# Substitutions in a minibinder against a bacterial DRTGG domain-containing protein

The target is a bacterial DRTGG domain-containing protein, and the sequence used here may be a single domain of it. Its binding site is mostly helical, with leucine and methionine side chains set among charged and polar residues.

Target sequence: MKIKEIAELVEGEIVGAPCDDSYEVVKAFSSDLMSDVLRFSMDETVLITGLCNNQTMRTAEMADLRVVLIGRDKQPDEEMLELAEDSDITIIKSKYSIFKLSGILYDAGIKPLY

Starting minibinder, 74 residues: SSMERFLEELYQELVREFGELPKRDLRTIVEKIGRAYQREMAGESEEAIKASIREWLEFIRGDLRIELARLRAQ

Folding the sequences together gives this model.
Amino acid sequence: MKIKEIAELVEGEIVGAPCDDSYEVVKAFSSDLMSDVLRFSMDETVLITGLCNNQTMRTAEMADLRVVLIGRDKQPDEEMLELAEDSDITIIKSKYSIFKLSGILYDAGIKPLY
Amino acid sequence: SSMERFLEELYQELVREFGELPKRDLRTIVEKIGRAYQREMAGESEEAIKASIREWLEFIRGDLRIELARLRAQ
Repeated sequence: MKIKEIAELVEGEIVGAPCDDSYEVVKAFSSDLMSDVLRFSMDETVLITGLCNNQTMRTAEMADLRVVLIGRDKQPDEEMLELAEDSDITIIKSKYSIFKLSGILYDAGIKPLY
Repeated sequence: SSMERFLEELYQELVREFGELPKRDLRTIVEKIGRAYQREMAGESEEAIKASIREWLEFIRGDLRIELARLRAQ
């Protein structure tokens, strides 16, 4: 699934780094524990999280993530957006809860990480 | 090297506190954090890089305590 398709599906706004139209998301992982994000291979995976801070972006960079889906109507601040842009990470922000975001992507055929 | 020894010591510290979690995961966490800071702080002193790695690791220890508690509750 393309990043823009995910954004449409979750009624999200794309911010941060420019969207890579060739990048395919196959899996999703929902967590507010950044140690979880660092434990797993996040290849072709979107991180779904309610954490909207610089540590989220630092962790995403460390995990080589390309796309982060932030729920609960949270707005990344200017520093967070700069970090995302510098790390080539696209942010999708959405009003939906983490459970709803996970359900929407699961129903659309995105696979769980485990 | 001094950096390799430092990272190995950090890994061993995590194993002593969190050894009930898979050791491979603990090593992966240390390696990812170490690689990221060495890349970002290229050209800064090794002392500054090590200090930044320790600071970020303290944040991660909080998360690891939660994971350990969940494992013990299973």

The binder initially lays helix 2 against target Leu38, Arg39, Arg58, Glu61 and Met62, while helix 3 covers target Leu33, Met34, Ser35 and Gln55. Each variant is made from the best design so far, called the parent, and compared with it. All structures and outcomes are computed, not measured.

## Variant 1: p.Glu40Arg

Binder Glu40, in helix 2, forms a salt bridge with target Arg58. Reversing its charge is predicted to be about neutral, and the parent stays.

Arg40 pairs with target Glu61 but sits near the like charge of target Arg58, and binder Arg39 loses its own bridge to Glu61. Gain and losses probably cancel.

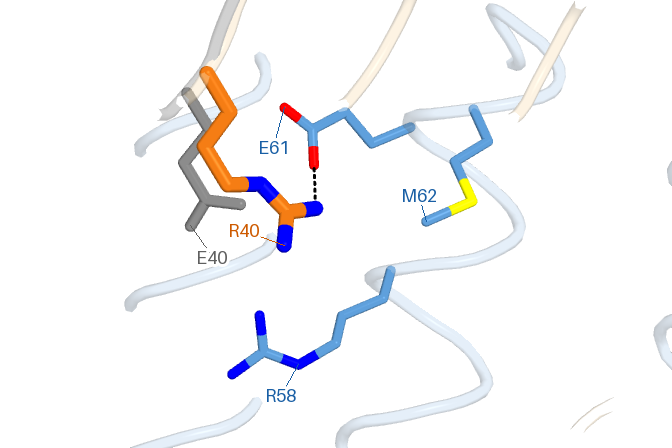
Close-up of p.Glu40Arg, with the old side chain gray, the new one orange, and target Arg58, Glu61 and Met62 blue. Throughout, dashed lines are the polar contacts of just the one model drawn; the text counts only contacts that most of the models share.

## Variant 2: p.Asp63Trp

In helix 3, binder Asp63 touches target Leu33 and Ser35 and hydrogen-bonds to the backbone of target Met34 and Ser35. Tryptophan here is predicted to weaken binding and is dropped.

The variant cannot be placed reliably on the target. The large indole may be unable to fit against the backbone or replace those hydrogen bonds.

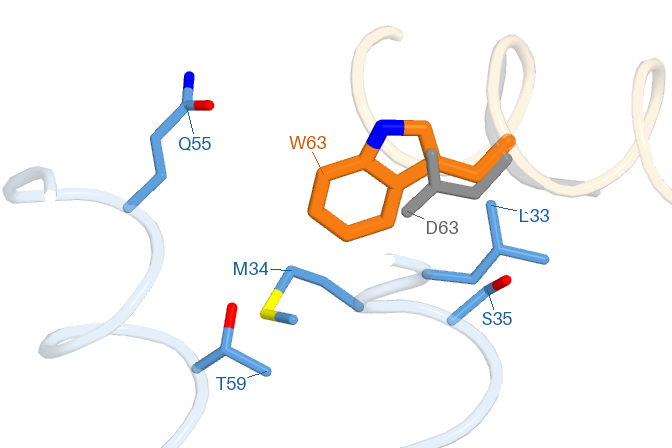
The p.Asp63Trp variant laid onto the parent's pose, near target Leu33, Met34 and Ser35.

## Variant 3: p.Lys32Met + p.Ile60Val

Binder Lys32, in helix 2, rests on target Leu38 and hydrogen-bonds to the backbone of target Leu38 and Phe40. Binder Ile60, in helix 3, covers target Met34, Ser35 and Leu38. The pair is computed to be unfavorable and is not kept.

No dependable complex emerges. Methionine lacks lysine's hydrogen-bonding amine, and valine fills less space than isoleucine, so either could be responsible.

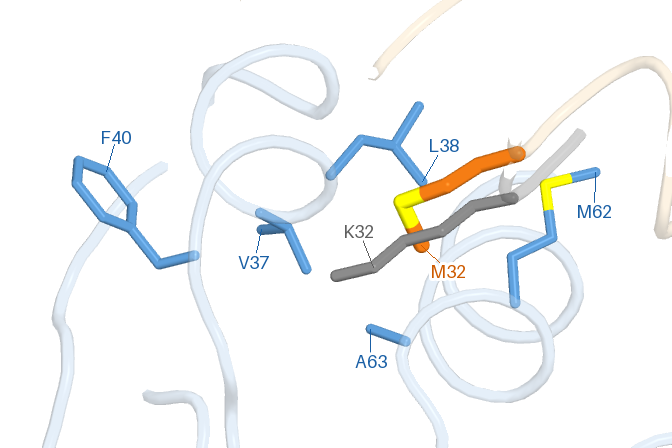
The p.Lys32Met substitution beside target Val37, Leu38 and Phe40.

## Variant 4: p.Ile29Arg + p.Arg70Lys

Binder Ile29, in helix 2, lies against target Leu38 and Arg39, while binder Arg70, in helix 3, only grazes target Leu33. This variant underperforms in silico, leaving the parent in place.

Its binding mode is uncertain. A new positive charge beside target Arg39 is a plausible cost, although the two substitutions are not separated.

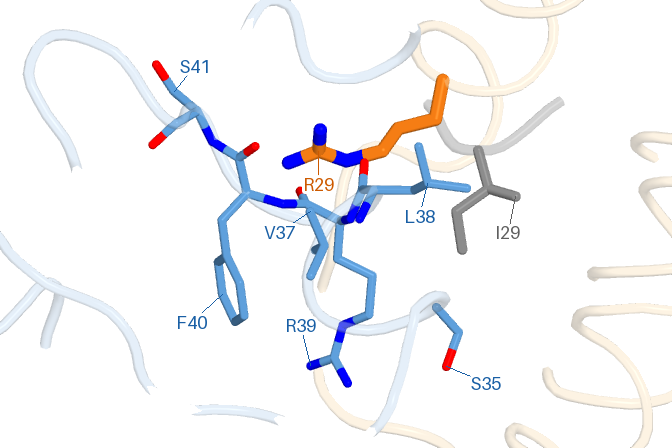
An overlay of p.Ile29Arg on the parent's pose, with target Ser35, Leu38 and Arg39.

## Variant 5: p.Glu40Gln + p.Leu64Gln

Glutamine replaces both binder Glu40, the partner of target Arg58, and binder Leu64, which meets target Ser35 from helix 3. The predicted effect is negative, and neither is retained.

The model gives no trustworthy contacts. Removing the charge at position 40, making position 64 polar, or both could explain the decline.

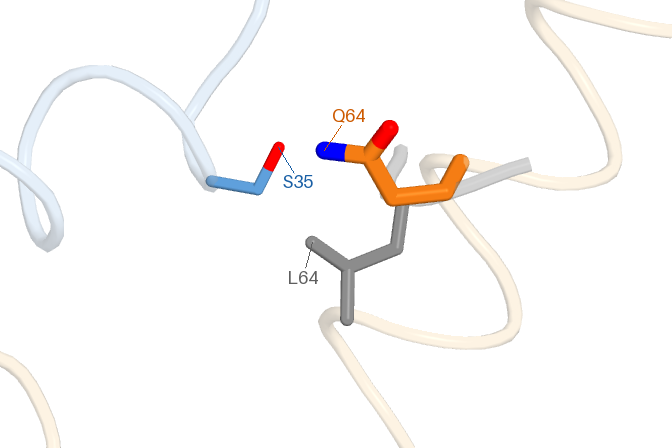
The p.Leu64Gln substitution next to target Ser35.

## Variant 6: p.Glu40Lys + p.Trp56Phe

Binder Glu40 bridges to target Arg58, and binder Trp56, in helix 3, leans on target Gln55, Arg58 and Met62. Together the substitutions are predicted to strengthen binding, and this variant becomes the parent.

Lys40 bridges to target Glu61, while binder Arg39 loses that pairing. Phe56 contacts target Gln55, Thr59 and Met62. A similar charge swap is neutral in variant 1, which hints that the smaller ring fits better, but neither substitution is tested alone.

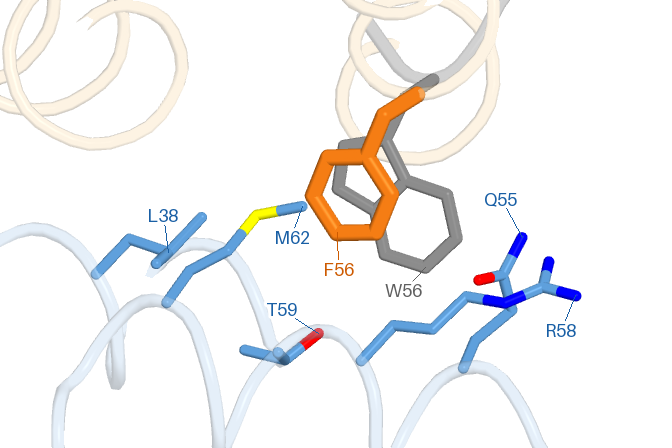
The p.Trp56Phe substitution among target Gln55, Arg58, Thr59 and Met62.

## Variant 7: p.Asp63His + p.Glu67Gly

Binder Asp63 hydrogen-bonds to the backbone of target Met34 and Ser35. One turn along helix 3, Glu67 touches target Leu33 and hydrogen-bonds to target Ser35, close to the like charge of target Asp36. The variant outperforms the parent in silico, and both substitutions carry forward.

His63 keeps the backbone bond to target Met34 and nestles against target Leu33 and Met34. Gly67 makes almost no contact, and binder Ile29 now reaches target Ser35. Shedding negative charge near target Asp36, along with the histidine's packing, may outweigh the lost hydrogen bonds.

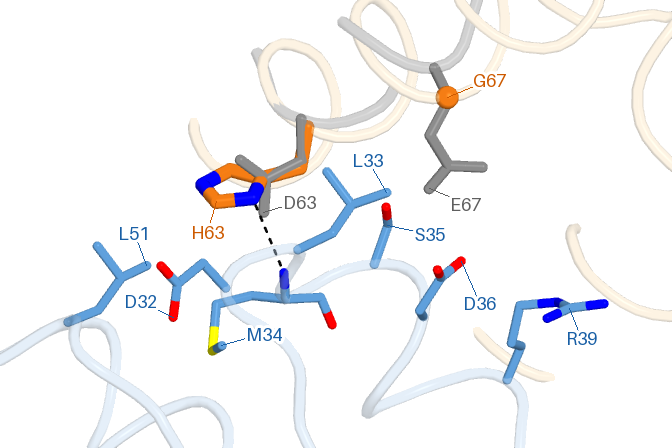
The p.Asp63His + p.Glu67Gly substitutions with target Leu33, Met34, Ser35 and Asp36.

## Variant 8: p.Lys40Tyr + p.Leu64Gln

Binder Lys40 pairs with target Glu61, and binder Leu64 sits against target Ser35. The predicted effect is strongly negative, so the parent stands.

The binder's placement is unresolved. Tyrosine cannot form the salt bridge, and p.Leu64Gln again accompanies a decline, so both may contribute.

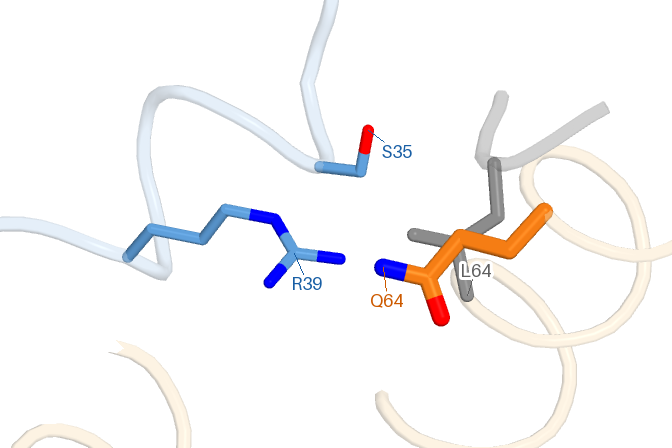
The p.Leu64Gln substitution near target Ser35 and Arg39.

## Variant 9: p.Ile29Leu + p.Ile60Tyr

Both binder isoleucines touch target Ser35 and Leu38, and Ile60 also touches target Met34. Replacing them is predicted to weaken binding greatly, and the variant is discarded.

There is no reliable structure to interpret. Tyrosine may be too bulky for position 60, though the altered branching at position 29 could also matter.

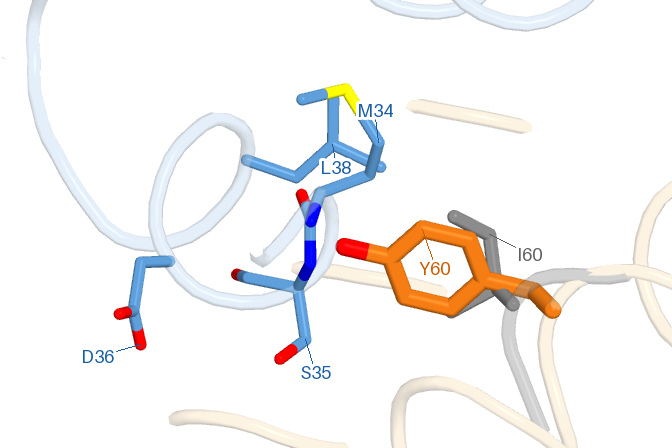
The p.Ile60Tyr substitution facing target Met34, Ser35 and Leu38.

## Variant 10: p.Lys32Leu + p.Ile60Leu

Leucine replaces binder Lys32, which bonds to the backbone of target Leu38 and Phe40, and binder Ile60, which covers target Met34, Ser35 and Leu38. This combination is computed to be highly unfavorable and is set aside.

The prediction settles on no clear arrangement. As in variant 3, the loss of the amine and a reshaped side chain at position 60 are both candidate causes.

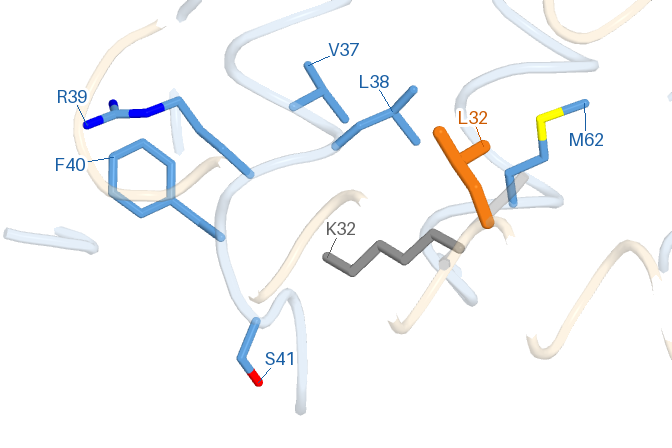
The p.Lys32Leu substitution superimposed on the parent's pose, beside target Leu38, Arg39 and Phe40.

## Variant 11: p.Leu64Ser

Binder Leu64, in contact with target Ser35, is changed on its own. The variant underperforms in silico by a wide margin, and leucine stays.

No credible complex is predicted. Taken with the two glutamine variants, this suggests that the position needs nonpolar bulk. Its modest target contact does not fully explain so large an effect.

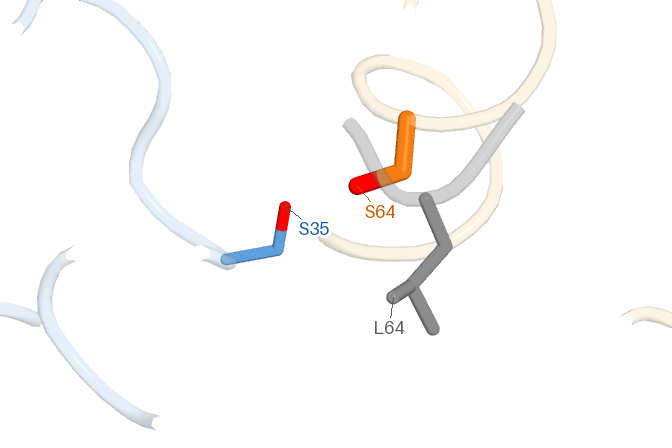
The p.Leu64Ser variant laid onto the parent's pose, with target Ser35.

## Variant 12: p.Thr28Glu + p.Arg39Tyr

In the parent's helix 2, Thr28 touches target Arg39, and binder Arg39 forms a salt bridge with target Asp64. The predicted effect is negative, and the parent is unchanged.

Glu28 merely brushes target Leu38 and Arg39, forming no salt bridge, and Tyr39 finds no stable partner. Binder Ile29 also loses target Ser35, and binder Ile33 loses target Met62. Helix 2 therefore seems to sit less snugly.

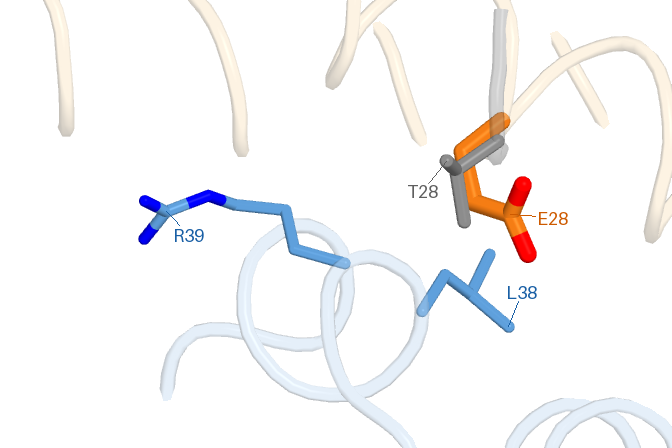
The p.Thr28Glu substitution beside target Leu38 and Arg39.

## Variant 13: p.Tyr37Lys

Binder Tyr37, in helix 2, rests against target Met62. Lysine is computed to be favorable, making this variant the parent.

Lys37 still touches target Met62, presumably through its aliphatic stem, and binder His63 gains a backbone hydrogen bond to target Ser35. A subtle shift of the binder may be involved, since the local contacts do not explain the gain.

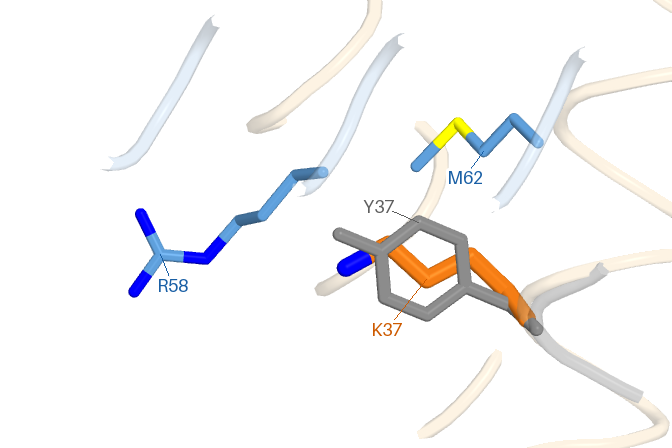
The p.Tyr37Lys substitution with target Arg58 and Met62.

## Variant 14: p.Ala36Tyr + p.His63Ser

Binder Ala36, in helix 2, touches target Met62. Binder His63 lies along target Leu33, Met34 and Ser35, hydrogen-bonding to the latter two. The pair is predicted to weaken binding sharply and is not adopted.

Tyr36 contacts target Glu61 and Met62 and hydrogen-bonds to Glu61, but binder Ile33 and Lys37 lose Met62, and binder Arg39 loses target Asp64. Ser63 keeps the backbone bond to target Met34 while giving up the packing there and the bond to target Ser35. Losses on both helices probably add up.

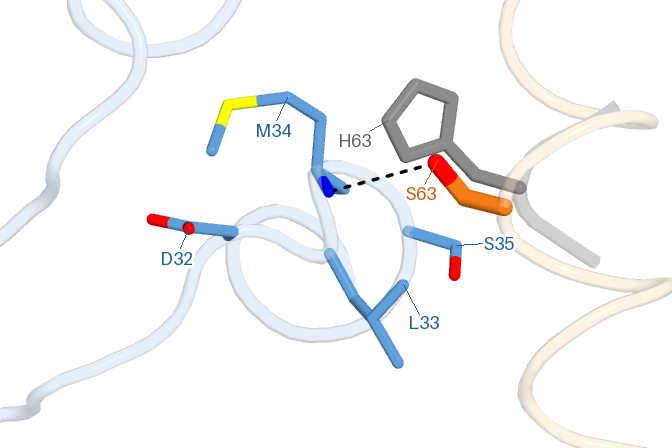
The p.His63Ser substitution against target Asp32, Leu33, Met34 and Ser35.

## Variant 15: p.Ala36Tyr + p.Ala51Arg

Binder Ala36 touches target Met62, whereas Ala51, in binder helix 3, has no consistent target contact. The variant is computed to be unfavorable, and the parent remains.

Tyr36 again hydrogen-bonds to target Glu61 and contacts Glu61 and Met62, and Arg51 gains no lasting contact. Binder Thr28, Ile29 and Lys37 lose target Arg39, Ser35 and Met62, respectively. In this setting the ring may displace its neighbors, though an indirect effect of Arg51 is possible.

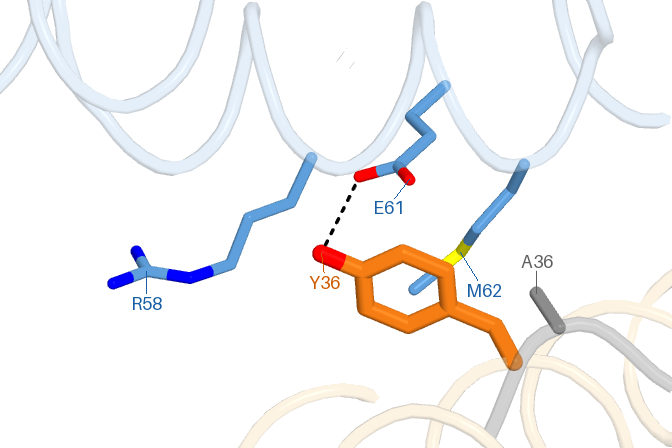
The p.Ala36Tyr substitution near target Arg58, Glu61 and Met62.

## Variant 16: p.Ala36Tyr + p.Lys37Tyr

Binder Ala36 and Lys37 both touch target Met62, and the second substitution restores the starting tyrosine. The predicted effect is positive, and the variant takes over as parent.

Tyr36 now spreads across target Arg58, Glu61 and Met62 without the hydrogen bond, while Tyr37 holds on to Met62. Binder Thr28, Ile29 and Arg39 lose target Arg39, Ser35 and Asp64, respectively.

Restoring Tyr37 alone would simply undo variant 13, so the gain requires Tyr36. The two positions appear to be coupled: beside a ring at 36, tyrosine can stay on target Met62 where lysine does not.

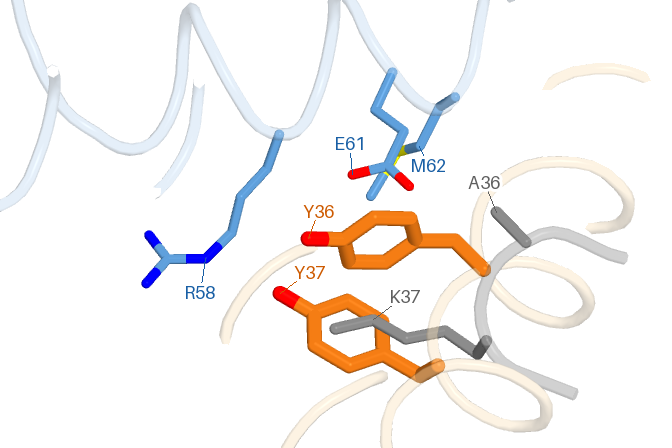
The p.Ala36Tyr + p.Lys37Tyr substitutions with target Arg58, Glu61 and Met62.

## Variant 17: p.Ile60Ser

Binder Ile60 covers target Met34, Ser35 and Leu38. With serine there, the variant greatly underperforms in silico, so isoleucine is kept.

Ser60 scarcely reaches target Ser35 and Leu38, and binder Phe56 loses target Thr59. The small polar side chain probably leaves a gap in the hydrophobic center of the interface.

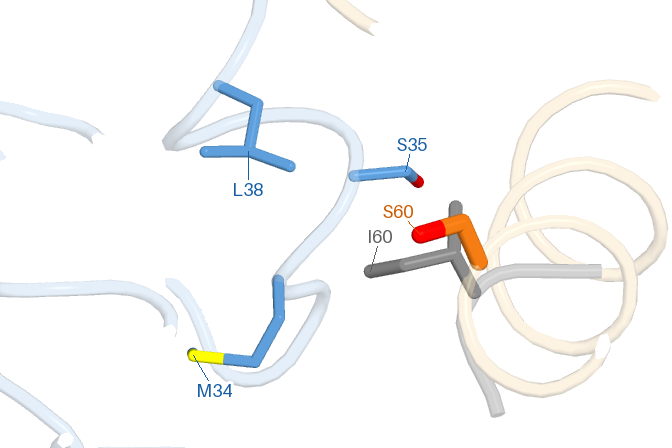
The p.Ile60Ser substitution opposite target Met34, Ser35 and Leu38.

## The resulting design

Variant 16 is the best overall. It far outperforms the starting design in silico, and its interface is predicted with confidence. Relative to the start, it carries p.Ala36Tyr + p.Glu40Lys + p.Trp56Phe + p.Asp63His + p.Glu67Gly.

Final sequence: SSMERFLEELYQELVREFGELPKRDLRTIVEKIGRYYQRKMAGESEEAIKASIREFLEFIRGHLRIGLARLRAQ

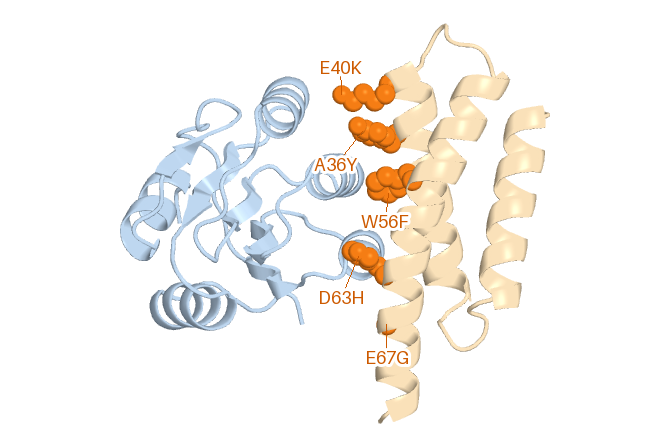
The whole final complex, with the target pale blue, the binder pale orange and side chains that differ from the start as orange spheres.

## What this target wants from a binder

The predictions favor an aliphatic center, with binder Ile60 over target Met34, Ser35 and Leu38, and binder Leu64 beside Ser35. Serine at either position is highly unfavorable on its own. Variants with valine, leucine or tyrosine at 60 also underperform, though each carries a second substitution. The same caveat applies to keeping binder Ile29 on target Leu38 and the amine of binder Lys32 on the nearby target backbone.

Around target Met62, the favored arrangement is an aromatic cluster of binder Tyr36, Tyr37 and Phe56, with binder Arg39 and Lys40 supplying positive charge to target Glu61. Tyr36 is favorable here only alongside Tyr37. Near target Leu33 and Met34, the predictions prefer binder His63, which both packs and bonds to the backbone, combined with glycine in place of an acid at 67. Binder Asp25, Ile33, Phe59 and Ile66 also make contacts but are untested.

The models argue against polar residues at binder positions 60 and 64, tryptophan at 63, and new contacts that cost neighboring side chains their hold on target Met62.